The target is the phage portal protein from Paenibacillus, possibly a single domain of it.

Target sequence: MKLYPASIGVVNVEEIKQGIAKRLKELFPAASVYTEQVEQGFTKPAFFVRQTEGAQKHVMNRRYIRTGTFDIAYFPVPGSSQLIRDCETVRDTLYERLELIPWEGHTYRSSGMRYTLADNVLHFYVSFEVHVMRPKEAVPTMRNLVQEEHIRHD

Starting nanobody, numbered sequentially along the chain like the target: QVQLVESGGGSVQAGGSLRLSCAASGNTSNILAMGWFRQGPGKEREGVASIITGDGSTYYTDSVKGRFTISQDNAKNTIYLQMNSLKPEDTAMYFCAGISRILLKPLDPDEYNYWGRGTQVTVSS

The two are predicted to dock like this:
Amino acid sequence: MKLYPASIGVVNVEEIKQGIAKRLKELFPAASVYTEQVEQGFTKPAFFVRQTEGAQKHVMNRRYIRTGTFDIAYFPVPGSSQLIRDCETVRDTLYERLELIPWEGHTYRSSGMRYTLADNVLHFYVSFEVHVMRPKEAVPTMRNLVQEEHIRHD
Amino acid sequence: QVQLVESGGGSVQAGGSLRLSCAASGNTSNILAMGWFRQGPGKEREGVASIITGDGSTYYTDSVKGRFTISQDNAKNTIYLQMNSLKPEDTAMYFCAGISRILLKPLDPDEYNYWGRGTQVTVSS
Repeated sequence: MKLYPASIGVVNVEEIKQGIAKRLKELFPAASVYTEQVEQGFTKPAFFVRQTEGAQKHVMNRRYIRTGTFDIAYFPVPGSSQLIRDCETVRDTLYERLELIPWEGHTYRSSGMRYTLADNVLHFYVSFEVHVMRPKEAVPTMRNLVQEEHIRHD
Repeated sequence: QVQLVESGGGSVQAGGSLRLSCAASGNTSNILAMGWFRQGPGKEREGVASIITGDGSTYYTDSVKGRFTISQDNAKNTIYLQMNSLKPEDTAMYFCAGISRILLKPLDPDEYNYWGRGTQVTVSS
């Protein structure tokens, strides 16, 4: 199990979201993928990826577990006689293919998945746990304090 | 229902060119991708090229890259396959196919649910 520094948590949210978006584009080349709110109409079929939840839990010493849950909303082609079948195909593909999300030398493993299907929209929820270790707090040295005061001469 | 009609097949000597056309008719508004597939003697049907109708993205099998070009005319619901530098190995029945449901593998024939009857391409050495 790989531990990440505390600052990785902020980068992890954006990395995981972008990794999910890249995977969706690879898996479903005929669908549009959005990671930001669209103020104008959007082309269907489409995926929207957003973080819905996040949490951090202290485990021991400087070790923390940070969790995040992403909502992958799939909007099928409206009026299609195959709408439910398409959503089921997307659901099953996501269960199979989102276990590992690679992004720029890191790999994020999902810790859980679930879905809802209502009002002709598939909501697929995927969660990730990242183990982080906060760095030890640095103690200022006497040299650093003296240099800082002279530099900041008022 | 969607109907696909291929044309442009024929015989040509190696190094020659042919242009295939496939016209789609019927309930075409939900077609998400179209493509060309081929079946040579004693071989399984394989993907050649496909195009995503919405954004024009194209996919090619390795053996035709640089020689074949797929294109579309959305106003006429038609795709084309320009085949240049033809080889005897390109000899096959060429089929047009379309899909109206979510696509996973653009060159996998098992994904496509509409098929034309095919047009023969024969390349002599």

Every structure and outcome described here was computed, and none rests on a binding measurement.

The first variant carried P106I in the binder's CDR3, where the proline had rested against target P29. Predicted binding was greatly reduced, and no reliable pose emerged. Proline restricts the backbone, so its removal may have loosened a loop that the rest of this interface could not hold in place. The starting design remained the incumbent.

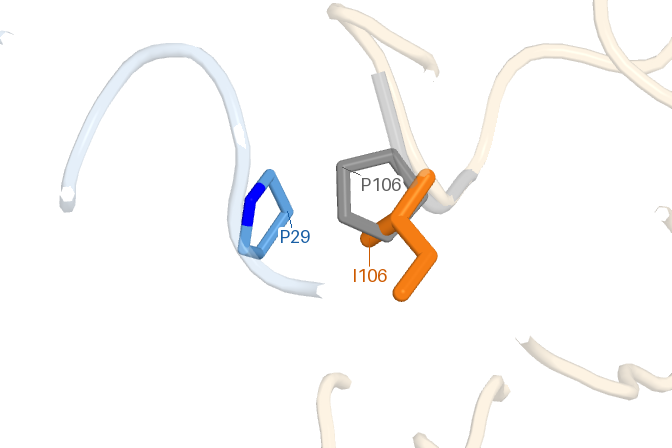
P106I beside target P29, overlaid on the starting pose, with the old side chain gray, the new one orange and the target blue. In every panel, a dashed line is a polar contact in that particular model; the text follows the consensus of the predictions, so the two can differ.

The next variant combined P106I with S100T and E111S, at CDR3 positions that had no steady contact with the target. It underperformed badly in silico and could not be placed with confidence. The added substitutions evidently did not make up for P106I, although their own effects remained unknown.

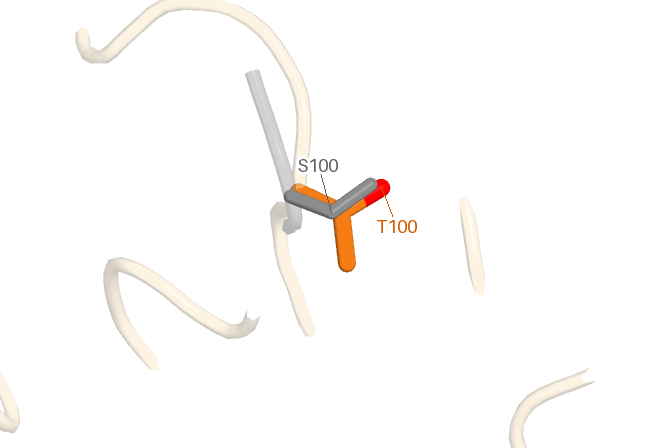
S100T overlaid on the starting pose, with no target residue near enough to be drawn.

N30V, I52H and R101Y changed all three loops. Binder N30 had lain against target V77, I52 had packed on target P29 and A30, and R101 had sat near the like charge of target R85. The set was predicted to be very harmful, leaving no credible complex. Any relief of charge repulsion may have been outweighed by a polar ring meeting the nonpolar P29 and A30, but no single substitution could be blamed.

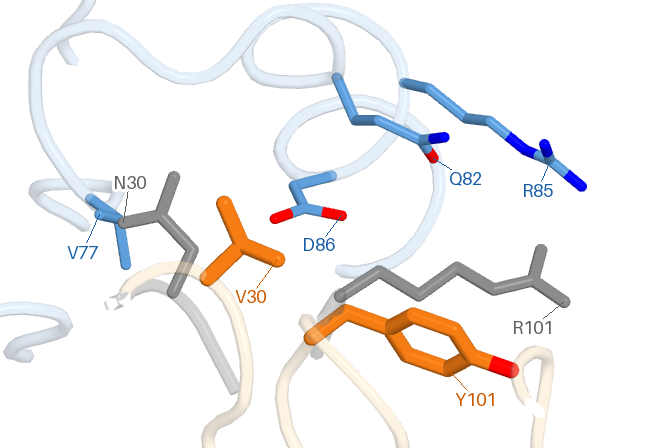
R101Y and N30V overlaid on the starting pose, with target V77, Q82, R85 and D86.

I52A and G54S in CDR2 were then joined with P106I. Binder I52 and P106 had both touched target P29, with I52 also reaching A30, while G54 had no stable partner. Predicted binding was greatly improved, and this variant became the incumbent. A52 kept the contact with A30, and I106 packed on P29. S54 formed hydrogen bonds to target S32 and the A30 backbone, and through its own backbone to target T43. Elsewhere, binder Y59 now packed on P29 and hydrogen-bonded to its backbone, and R101 lay against target R85. A smaller residue at 52 plausibly let CDR2 settle closer. Since P106I alone had been unfavorable, one or both CDR2 substitutions apparently changed the setting in which it acted.

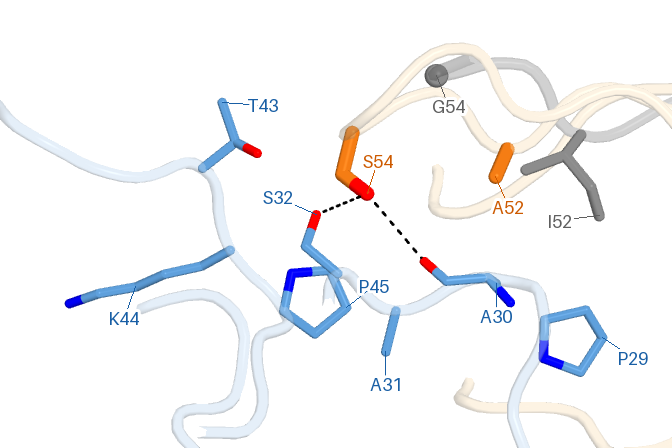
G54S and I52A with target P29, A30, A31, S32, T43, K44 and P45.

A33P, D55R, Y59R and I102F followed. Binder A33 had only grazed target A30, D55 had formed a salt bridge with target K25, and Y59 had engaged P29. I102 had packed among target F28, D86, T89 and V90, with a backbone hydrogen bond to D86. The combination was expected to reduce affinity sharply, and its pose was uncertain. Positive charge near K25 and a rigid ring in place of the well-surrounded isoleucine were both possible causes.

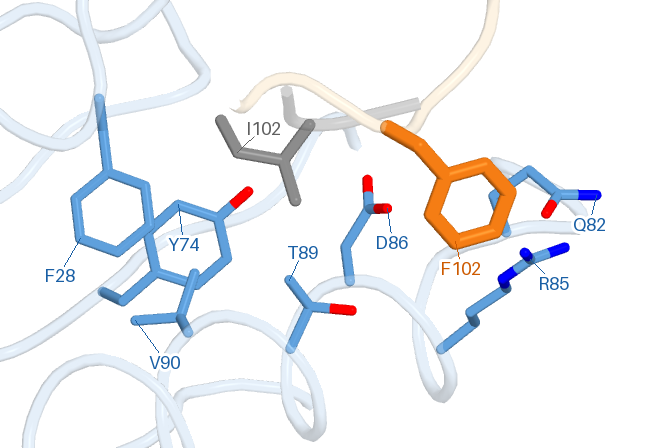
I102F overlaid on the incumbent's pose, with target F28, Y74, Q82, R85, D86, T89 and V90.

Y59R was next made alone, replacing the tyrosine that both packed on target P29 and bonded to its backbone. This was predicted to be severely harmful, with no dependable pose. Aromatic rings pair well with proline, and a flexible, charged arginine probably could not reproduce that fit. This substitution could by itself have accounted for the preceding result.

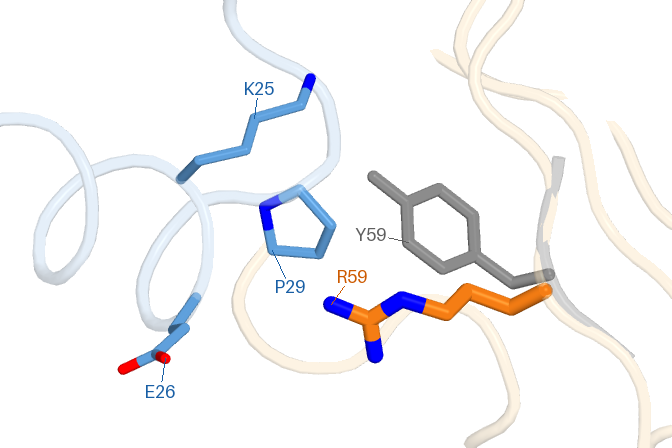
Y59R overlaid on the incumbent's pose, with target K25, E26 and P29.

I99S, S100T, L104M and N113D all lay in CDR3. Binder I99 and N113 had made no lasting contact, S100 had brushed target Q82 and D86, and L104 had packed on target F28. The variant outperformed the incumbent in silico and replaced it. M104 now packed on target P29, and the T100 backbone hydrogen-bonded to Q82, while S99 and D113 had no steady partners. Binder N30 gained a hydrogen bond to target S81 and packing on Q82, and D55 took over from S54 in bonding to target S32. Binder R101 no longer lay against Q82 or close to the charge of R85. The gain may have reflected this broad reseating and could not be credited to one substitution.

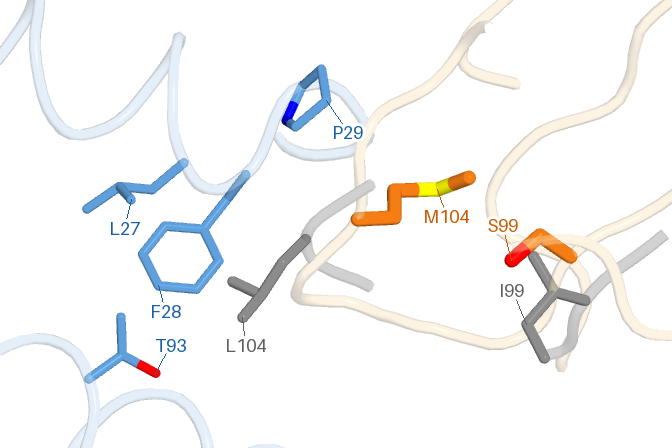
L104M and I99S with target L27, F28, P29 and T93.

I106L exchanged the binder isoleucine on target P29 for its isomer. Predicted binding was much reduced. Leucine still packed on P29, but binder N30 lost its contacts with target S81 and Q82, and D55 lost its bond to target S32. Moving the branch point of the side chain may have shifted the binder enough to disturb distant contacts.

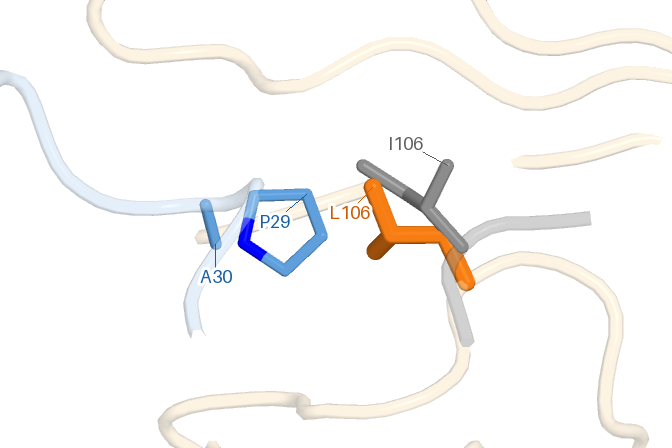
I106L with target P29 and A30.

A52L, S54V and Y59D replaced three CDR2 residues that had respectively packed on target A30, bonded to its backbone and engaged target P29. This variant fell far below the incumbent in silico and gave no trustworthy pose. Losing the tyrosine was a likely contributor, given Y59R, and the added bulk at 52 and 54 may have crowded the loop.

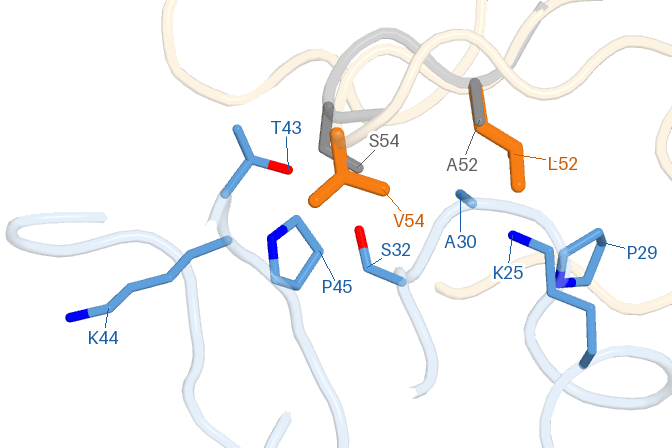
S54V and A52L overlaid on the incumbent's pose, with target K25, P29, A30, S32, T43, K44 and P45.

E111S, now on its own, removed a CDR3 charge that had no steady partner on the target. It was predicted to be helpful, and the variant became the incumbent. Serine made no steady contact either, so the contacts did not explain the gain. An effect on loop shape or overall charge was possible.

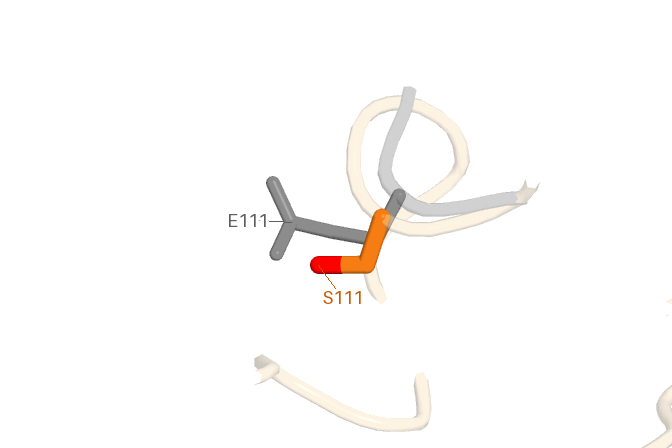
E111S, with no target residue close enough to appear.

T100I altered the binder residue whose backbone bonded to target Q82. Predicted binding was essentially unchanged, and the threonine was kept. Isoleucine only skimmed Q82, and binder N30 stopped packing on it, suggesting that these particular contacts contributed little.

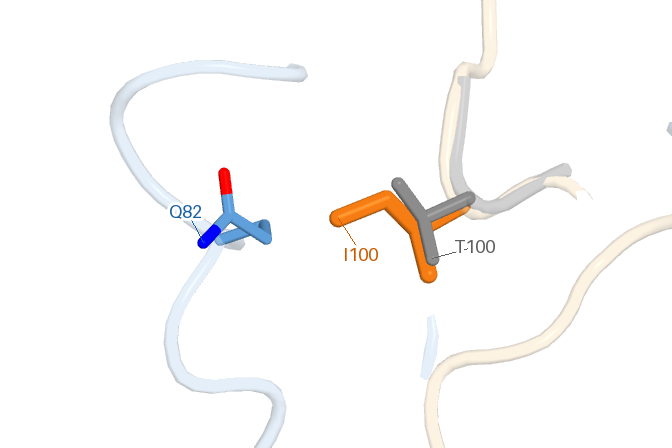
T100I beside target Q82.

N30S and L32S in CDR1 came with S57I in CDR2. Binder N30 had hydrogen-bonded to target S80 and S81 and packed on Q82, L32 had packed on target P45, and S57 had lightly touched target K25. The set was expected to reduce affinity greatly. The new serine at 30 had no stable contact, the one at 32 merely grazed target A30, and I57 remained marginal. Binder S54 regained bonds to target S32 and T43, but the binder lost the bond from D55 to S32, the bond from T100 to Q82 and the packing of I102 on T89. The shortened CDR1 side chains probably no longer reached far enough to steady that side of the interface.

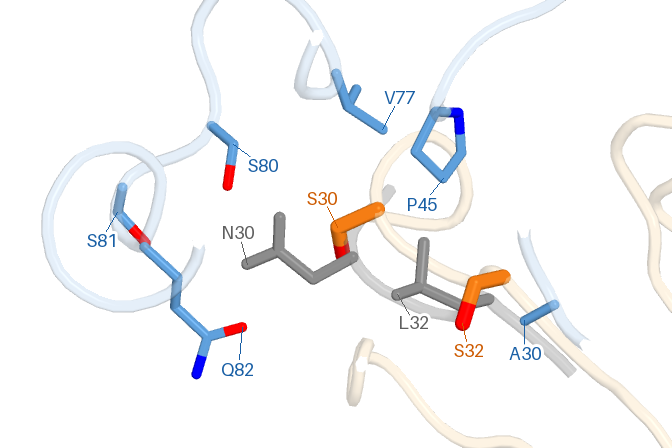
N30S and L32S with target A30, P45, V77, S80, S81 and Q82.

N30D, A52P, Y59G and I106T came next. Binder N30 had engaged target S80 through Q82, A52 had touched target A30, and Y59 and I106 had both packed on target P29. Together they were predicted to be highly harmful, and no convincing pose was found. Stripping nonpolar surface from both residues on P29 was a plausible cause, though the other substitutions may have contributed.

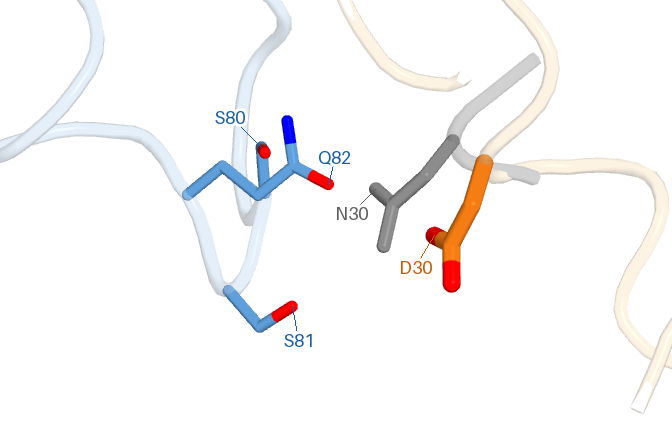
N30D overlaid on the incumbent's pose, with target S80, S81 and Q82.

D55Y replaced the binder aspartate that paired with target K25 and hydrogen-bonded to target S32. It was predicted to be harmless but brought no clear gain, and was not retained. The tyrosine bonded to the backbone of target P29 and A31 and packed on A30, A31, S32 and T43. These contacts apparently just offset those given up.

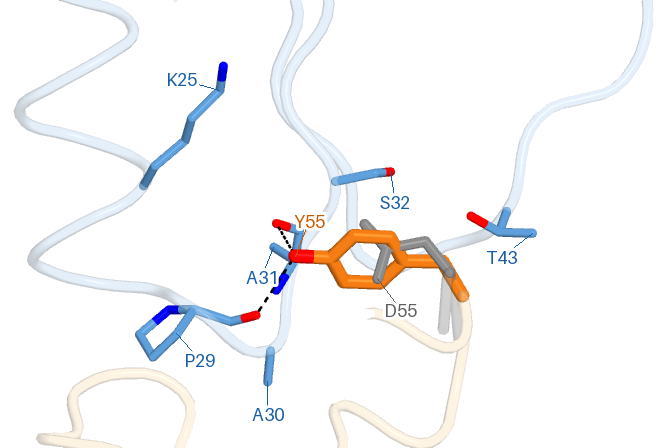
D55Y with target K25, P29, A30, A31, S32 and T43.

S54A removed the binder hydroxyl that bonded to the backbone of target A30. Predicted binding stayed about the same, so the incumbent stood. Alanine sat loosely beside target T43, K44 and P45. The hydrogen bond thus appeared dispensable in this background, where a small side chain seemed sufficient.

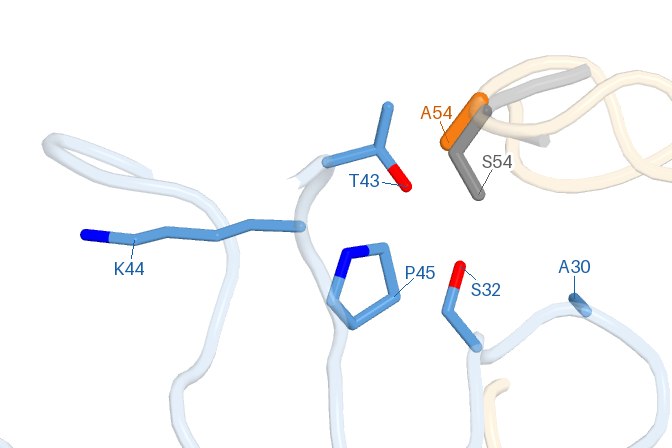
S54A with target A30, S32, T43, K44 and P45.

L32Y, I102Y and I106L changed three aliphatic binder residues. L32 had packed on target P45, I106 on target P29, and I102 among target F28, P45, Y74, D86, T89 and V90. The variant underperformed by a wide margin in silico, with no well-defined pose. The tyrosines may have been too bulky, but I106L had already been very unfavorable alone, so their effect could not be separated.

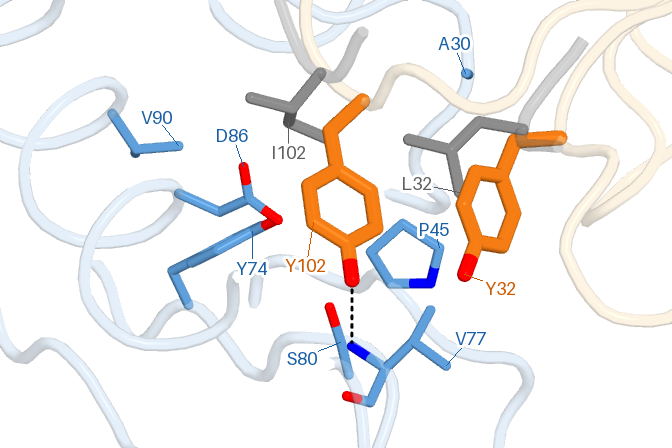
I102Y and L32Y overlaid on the incumbent's pose, with target A30, P45, Y74, V77, S80, D86 and V90.

The best design overall carried I52A, G54S, I99S, S100T, L104M, P106I, E111S and N113D. It far outperformed the starting design in silico, and its interface was modelled with confidence.

Final sequence: QVQLVESGGGSVQAGGSLRLSCAASGNTSNILAMGWFRQGPGKEREGVASIATSDGSTYYTDSVKGRFTISQDNAKNTIYLQMNSLKPEDTAMYFCAGSTRILMKILDPDSYDYWGRGTQVTVSS

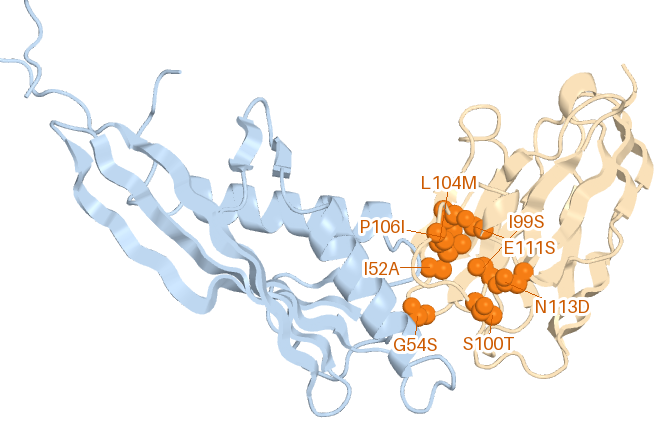
The final complex, with the target pale blue, the binder pale orange and the side chains that differ from the start as orange spheres.

The predictions favor a binder that surrounds the target's loop from F28 to A30. Target P29 was met by binder Y59, M104 and I106, with the clearest evidence for tyrosine at 59 and for isoleucine over leucine at 106. That isoleucine featured in improved designs only alongside the small CDR2 residues A52 and S54, although alanine served equally well at 54. Binder I102 and L103 supplied aliphatic packing on target F28 and the helix around T89, and the M104 backbone bonded to that of target L27. In CDR1, the favored designs kept leucine at 32 against target P45 and asparagine at 30 bonded to target S80 and S81.

Position 55 accepted aspartate or tyrosine, position 100 accepted threonine or isoleucine, and serine was preferred to glutamate at 111. The predictions argue most directly against arginine at 59, leucine at 106, and replacing P106 in an otherwise unchanged starting design. More tentatively, since these substitutions were made only in combination, they disfavor other replacements of Y59, bulk at 52, aromatic rings at 102 and shorter side chains at 30 and 32.